# Fitting a minibinder to a phage tail assembly protein

A surface that mixes hydrocarbon with charge makes conflicting demands on a binder. Nonpolar side chains favor burial, whereas charged ones give up water readily only when offered a polar partner. The largely helical site considered here, on a phage tail assembly protein from Flavobacteriales, is such a surface. All structures and binding outcomes below are computed predictions, not experimental measurements.

Target sequence: MSYDLQALKAQHGNKLSELKFTTSEDQELTFVLKKPTRSVIEAIALLKSDSSKTSKASKIMLANCVVAGPMEELEDGEVYATVLEVVGKLFTKASFEVKKL

Starting binder, 83 residues: SEESEEERQRKLARLLEMLFSILDILKSVVRRRRRRLGRRLTRREIERLAERLIGRFEDRVSEEQQEIADAFAAFMVDEVMNE

Predicted structure:
């Protein structure tokens, strides 16, 4: 897959991640991802509190976070699940220490 | 800032309600256009309609909320394409 990284950075900022993976059918796919902001995470959480909107919440999160790649391949359940899992991990990778005071 | 978490949540809920209302409008406009034209609309035609509809409400969306609106716009196009 080819993409214009400088154009993506100009549009979405410098904090982009490349996801490459191979499906169970031996297809290699590449997506470019961005981290969701707090507001987006909060919007997704609010949508998920309504069970009729859980599927929509996931679609909206991917629409925000996937900034390049073969979008038509997301119709496949394996591809969708893989990309969704990686996006979810992007906002859980913070390092931290907790001290009880 | 003095904005409470409750006020922040109410603003977000209002934004999402507005965006889903826009989606309902887009579906209605696209259905009428398909009937008049006798063909399905292209993705680009739907994108233009979505942009115009959301554009009418841009002054009601803060910079912080704009990213949510953009993601929703893309979601709307996909929803209408699959209808």
């Amino acid at each position: 897959m080819s993409y214009d990284l400088q154009a993506l950075k100009a549009q979405h900022g410098n904090k982009l991640s490349e996801l490459k993976f191979t499906t169970s059918e031996d297809q290699e796919l590449t997506f470019v991802l961005k981290k969701p902001t707090r507001s987006v995470i909060e919007a997704i959480a609010l949508l998920k509190s309504d069970s009729s909107k859980t599927s929509k919440a996931s679609k909206i999160m991917l629409a925000n976070c996937v900034v390049a790649g073969p979008m038509e391949e997301l119709e496949d359940g394996e591809v969708y699940a893989t990309v969704l899992e990686v996006v979810g991990k992007l906002f859980t990778k913070a390092s931290f220490e907790v001290k009880k005071l | 800032s003095e904005e409470s978490e409750e006020e922040r949540q109410r603003k977000l809920a209002r934004l999402l309600e507005m965006l889903f209302s826009i989606l309902d409008i887009l579906k209605s406009v696209v259905r009428r256009r398909r009937r008049r034209l006798g063909r399905r609309l292209t993705r680009r035609e739907i994108e233009r309609l979505a942009e115009r509809l959301i554009g009418r409400f841009e002054d009601r969306v803060s910079e912080e909320q704009q990213e949510i609106a953009d993601a929703f716009a893309a979601f709307m196009v996909d929803e209408v394409m699959n209808e």

The binder initially lays helices 1 and 3 across the target's V40, A43, L46, L47 and I60, a nonpolar patch bordered by charged residues. Each trial mutates the running best and is compared with it. Residues belong to the binder unless assigned to the target.

## Trial 1: R8M, E67Q, F72S

The predicted verdict on R8M, E67Q and F72S is greatly reduced binding. Originally, R8 in helix 1 forms a salt bridge with the target's E42. In helix 3, E67 pairs with the target's K34 and F72 packs against its I60. The variant has no reliable pose. Losing charges and an aromatic ring together is plausibly costly, but the blame cannot be divided.

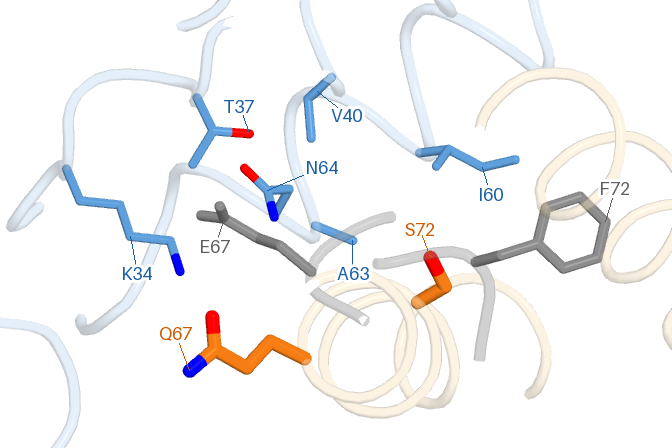
E67Q and F72S near the target's K34, T37, I60 and N64, with old side chains gray, new ones orange and target residues blue. Here and below, any dashes link polar atoms that lie close in one sampled model; the text counts only contacts that most of the models share.

## Trial 2: D78M

The computed effect of D78M on binding is positive. Aspartate at this helix 3 position has no lasting contact, whereas methionine lies against the target's K59 and A63. Its flexible, nonpolar chain probably suits the alanine methyl and the hydrocarbon stem of lysine. Although E5 loses its salt bridge to the target's R38, the variant becomes the running best.

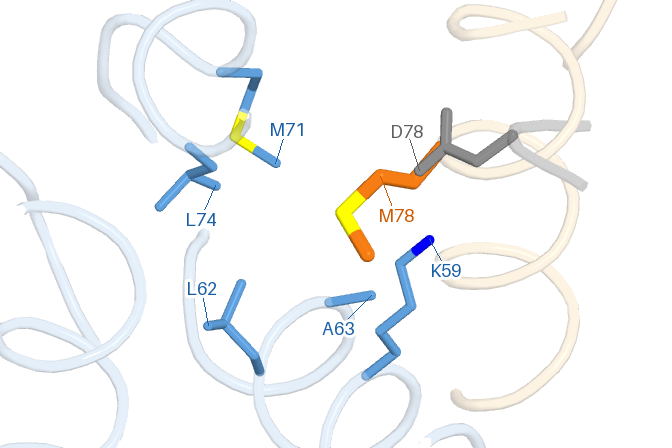
D78M among the target's K59, L62, A63, M71 and L74.

## Trial 3: Q9R, M18L

In the Q9R, M18L variant, the modeled interaction is weakened. Both positions are in helix 1. Arginine, like glutamine, only grazes the target's L46, and neither residue at 18 engages the target. E64 slips off the target's S39, but the mutated residues' own contacts do not explain the decline.

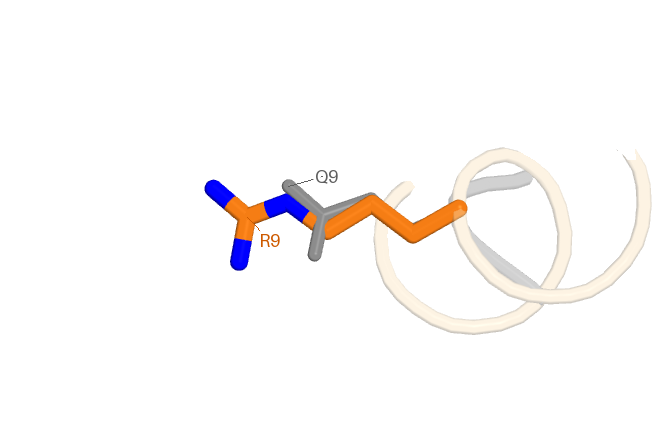
Q9R, with no target residue near enough to show.

## Trial 4: Q9R, A13Q, R60E

Modeling suggests that with Q9R, A13Q and R60E the binder loses affinity. Positions 9 and 13 in helix 1 go from brushing the target's L46 to packing against it, while loop position 60 stays out of contact despite its charge reversal. The added packing does not account for a loss. Q9R is common to this setback and the previous one, but is never tested alone.

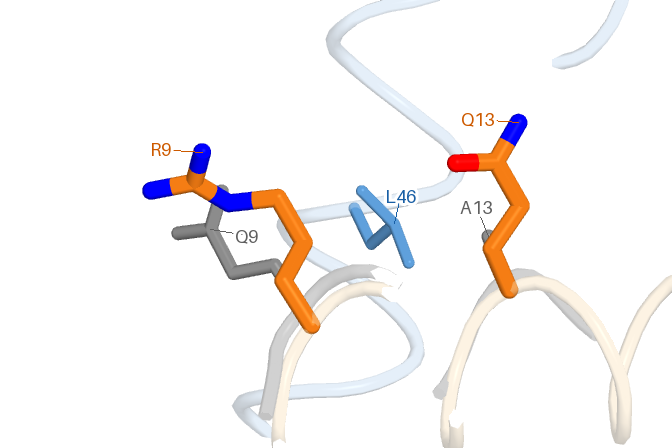
Q9R and A13Q beside the target's L46.

## Trial 5: E64D

With E64D, predicted affinity worsens. Glutamate in helix 3 rests on the target's S39, which aspartate scarcely reaches. Since the charge is conserved, the likely cost is the missing methylene, perhaps compounded by aspartate's lower helix propensity.

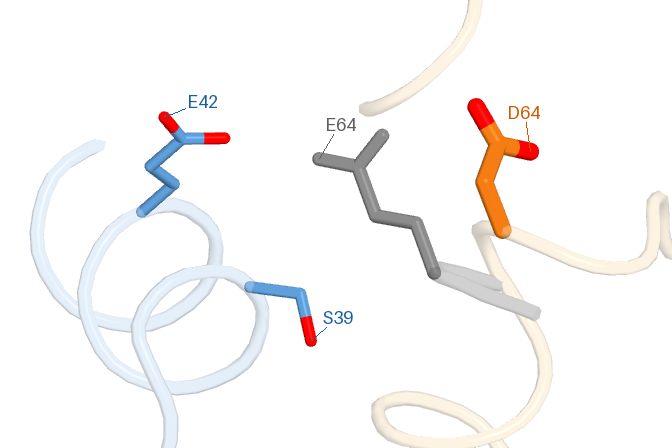
E64D near the target's S39 and E42.

## Trial 6: I68T, A71H

For I68T and A71H, the computed verdict is sharply reduced binding. In helix 3, I68 sits against the target's S39 and A43, and A71 against its V40 and N64. No dependable pose remains. Threonine brings a hydroxyl into close packing and histidine needs much more room than a methyl, so either could disrupt the fit.

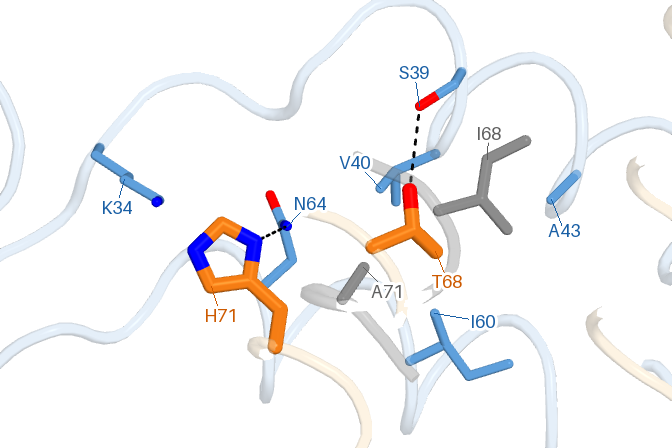
I68T and A71H facing the target's S39, V40, A43 and N64.

## Trial 7: E17D, F20E, A73V

The predicted effect of E17D, F20E and A73V is positive. In helix 1, F20 lies against the target's L47, K53 and K56; glutamate instead forms salt bridges with those lysines, while F72 picks up the contact with the target's L47. Positions 17 in helix 1 and 73 in helix 3 make no stable contact before or after. Charge pairing is the most visible explanation, though it is not isolated. All three mutations enter the running best.

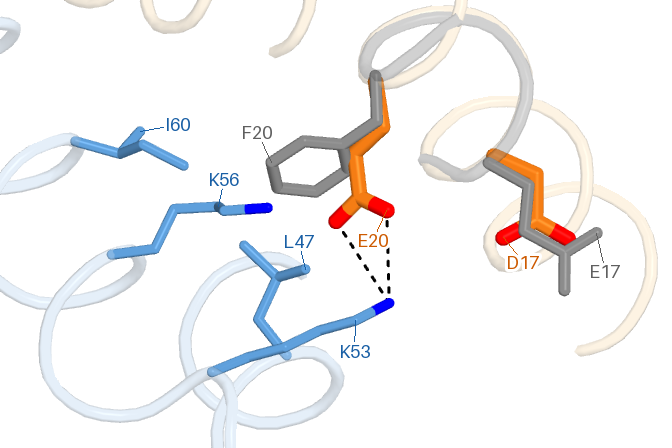
F20E and E17D, with the target's L47, K53, K56 and I60.

## Trial 8: R8P, L12F, A71D

In the R8P, L12F, A71D variant, the computed interaction is severely weakened. The parent's R8 pairs with the target's E42, L12 covers its E42, A43 and L46, and A71 meets its V40 and N64. The variant cannot be placed with confidence. Proline may distort helix 1, phenylalanine may crowd its neighbors, and aspartate would put charge against a valine.

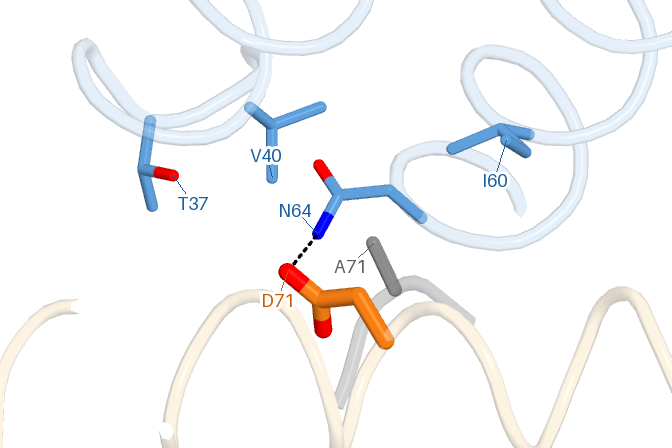
A71D near the target's T37, V40, I60 and N64.

## Trial 9: R43F

Modeling suggests that R43F costs the binder a great deal of affinity. Both side chains at this helix 2 position pack on the target's M71. Elsewhere, E20 loses its salt bridge to the target's K53, and E64 and F72 lose packing contacts. The ring may shift how the binder sits, although its own contact does not explain so large a drop.

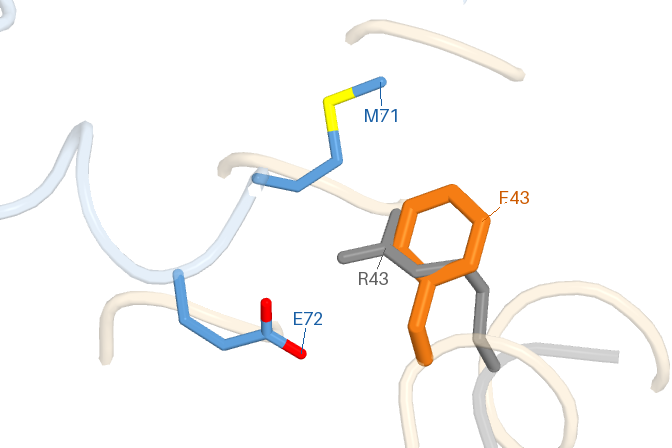
R43F beside the target's M71 and E72.

## Trial 10: E67Q, M78Y

Predicted affinity falls steeply with E67Q and M78Y. Glutamine keeps glutamate's hydrogen bonds to the target's T37 and S39, but tyrosine abandons the target's K59 and A63 for its M71. A rigid ring may fit poorly where methionine can bend. The lost charge could also matter, since E67Q featured in the first trial's decline.

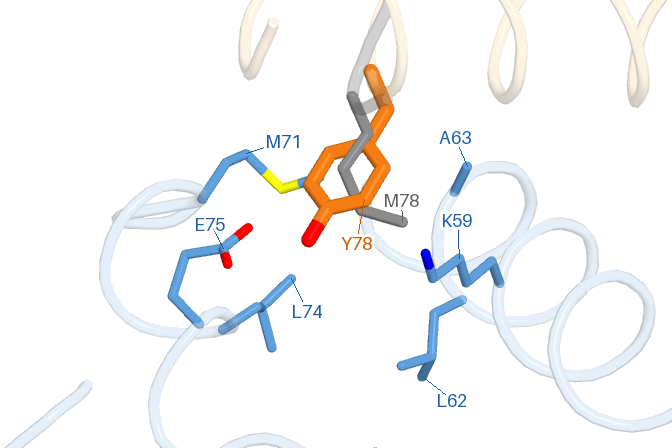
M78Y among the target's K59, A63, M71 and E75.

## Trial 11: A13N, I68V, F75H

The modeled verdict on A13N, I68V and F75H is much reduced binding. Asparagine only skims the target's L46 and K53, and valine keeps isoleucine's partners. F75 in helix 3 spans the target's K56, K59 and I60, whereas histidine loses touch with that K56. E20's salt bridge to the target's K53 also disappears. Thinner nonpolar packing is a reasonable explanation for the combined result.

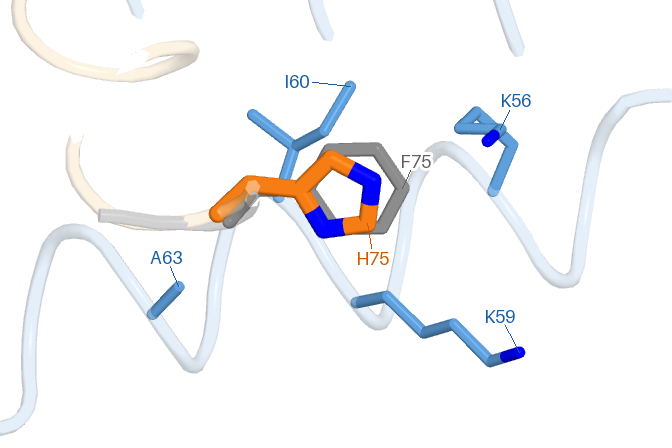
F75H against the target's K56, K59, I60 and A63.

## Trial 12: A71T, F75Y

The expected effect of A71T and F75Y on binding is negative. Tyrosine retains phenylalanine's partners, and threonine adds a hydrogen bond to the target's N64 and contact with its A63. However, I68 separates from the target's A43 and F72 from its L47. The extra bulk may hold helix 3 off the nonpolar patch.

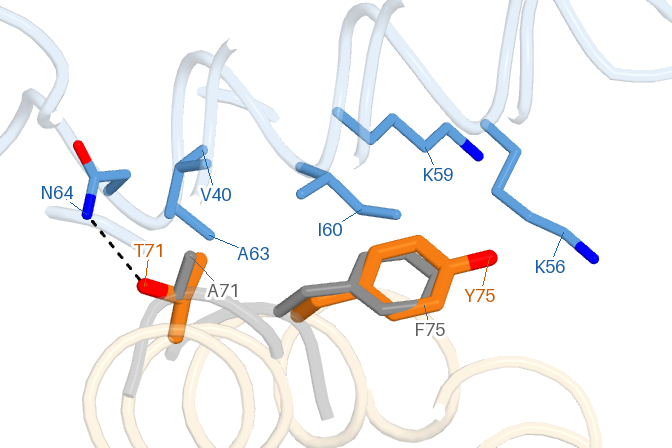
A71T and F75Y, with the target's V40, K56, K59, I60 and N64.

## Trial 13: A13L

In the A13L variant, the predicted interaction is weakened. Leucine packs against the target's L46, which alanine hardly touches, but L16 loses that same partner and F72 leaves the target's L47. The new contact appears to displace existing ones.

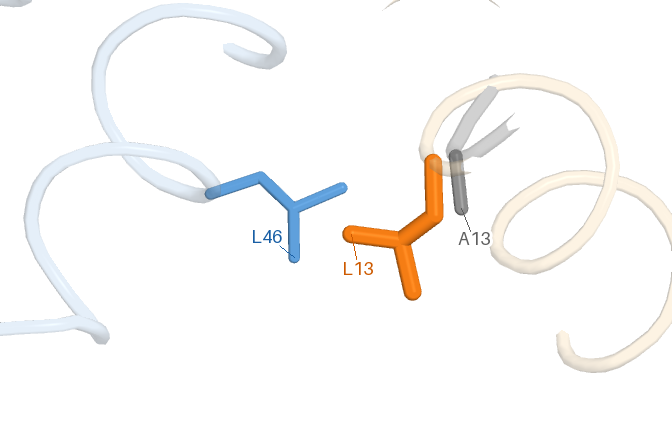
A13L beside the target's L46.

## Trial 14: A13Q, L23T

Modeling suggests that with A13Q and L23T the binder gains affinity. Glutamine also reaches the target's L46, but L16 keeps its place, and E20 adds packing against the target's K53. Position 23 in helix 1 remains out of contact. Glutamine's slender chain may fit more easily than branched leucine, yet A13Q was also part of the decline in trial 4, so it cannot take sole credit. Both mutations join the running best.

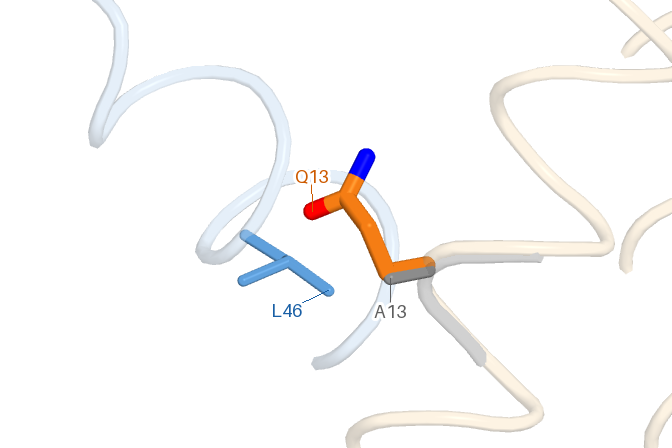
A13Q beside the target's L46.

## Trial 15: Q66K, I68V, A74N

With Q66K, I68V and A74N, all in helix 3, computed affinity worsens greatly. Position 66 stays clear of the target, valine keeps isoleucine's partners, and asparagine adds a backbone hydrogen bond to the target's A63, which alanine only packs against. Meanwhile, F72 loses the target's L47 and M78 its K59. Loosened packing may outweigh the new bond.

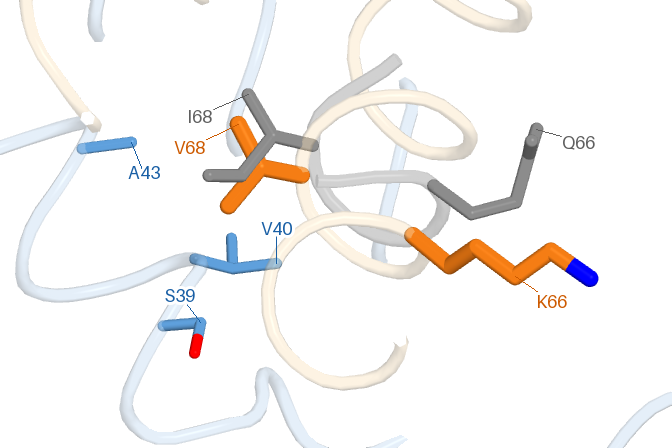
I68V and Q66K, with the target's S39, V40 and A43.

## Trial 16: Q65F

The predicted verdict on Q65F is reduced binding. Neither side chain at this helix 3 position makes a persistent target contact, so the contacts offer no explanation.

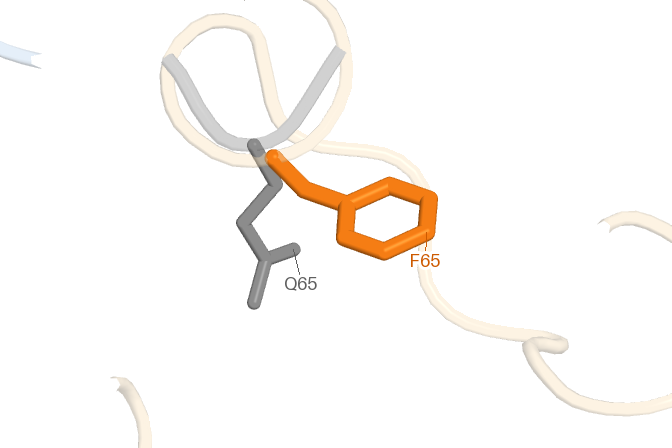
Q65F, with no target residue within drawing range.

## The resulting design

The best design overall comes from trial 14 and carries A13Q, E17D, F20E, L23T, A73V and D78M. It is predicted to bind far better than the start, with a confidently modeled interface.

Final sequence: SEESEEERQRKLQRLLDMLESITDILKSVVRRRRRRLGRRLTRREIERLAERLIGRFEDRVSEEQQEIADAFVAFMVMEVMNE

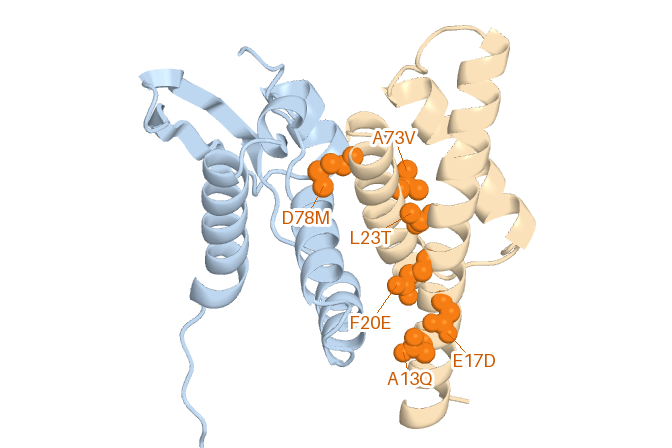
The final complex, with the target pale blue, the binder pale orange and side chains changed from the start as orange spheres.

## What this target wants

The predictions favor a nonpolar center. L12 and L16 cover the target's A43 and L46, I68 meets its S39 and A43, and F72 and F75 converge on its I60. Position 71 appears to need a small side chain, and flexible methionine suits 78, the only improvement traced to a single mutation.

At the border, they favor complementary charge and sufficient reach: R8 for the target's E42, E20 for its K53 and K56, and E79 for its K59. Glutamates at 64 and 67 meet the target's S39, arginine is preferred to phenylalanine at 43, and glutamine at 13 fits beside the target's L46 in the best design.

The predictions discourage shortening E64, placing leucine at 13 and introducing rings at 43 or 65. Replacing I68, A71 or F75 also fares badly, though only combinations were tried. An added contact is a poor guide to predicted affinity here when established packing is lost along with it.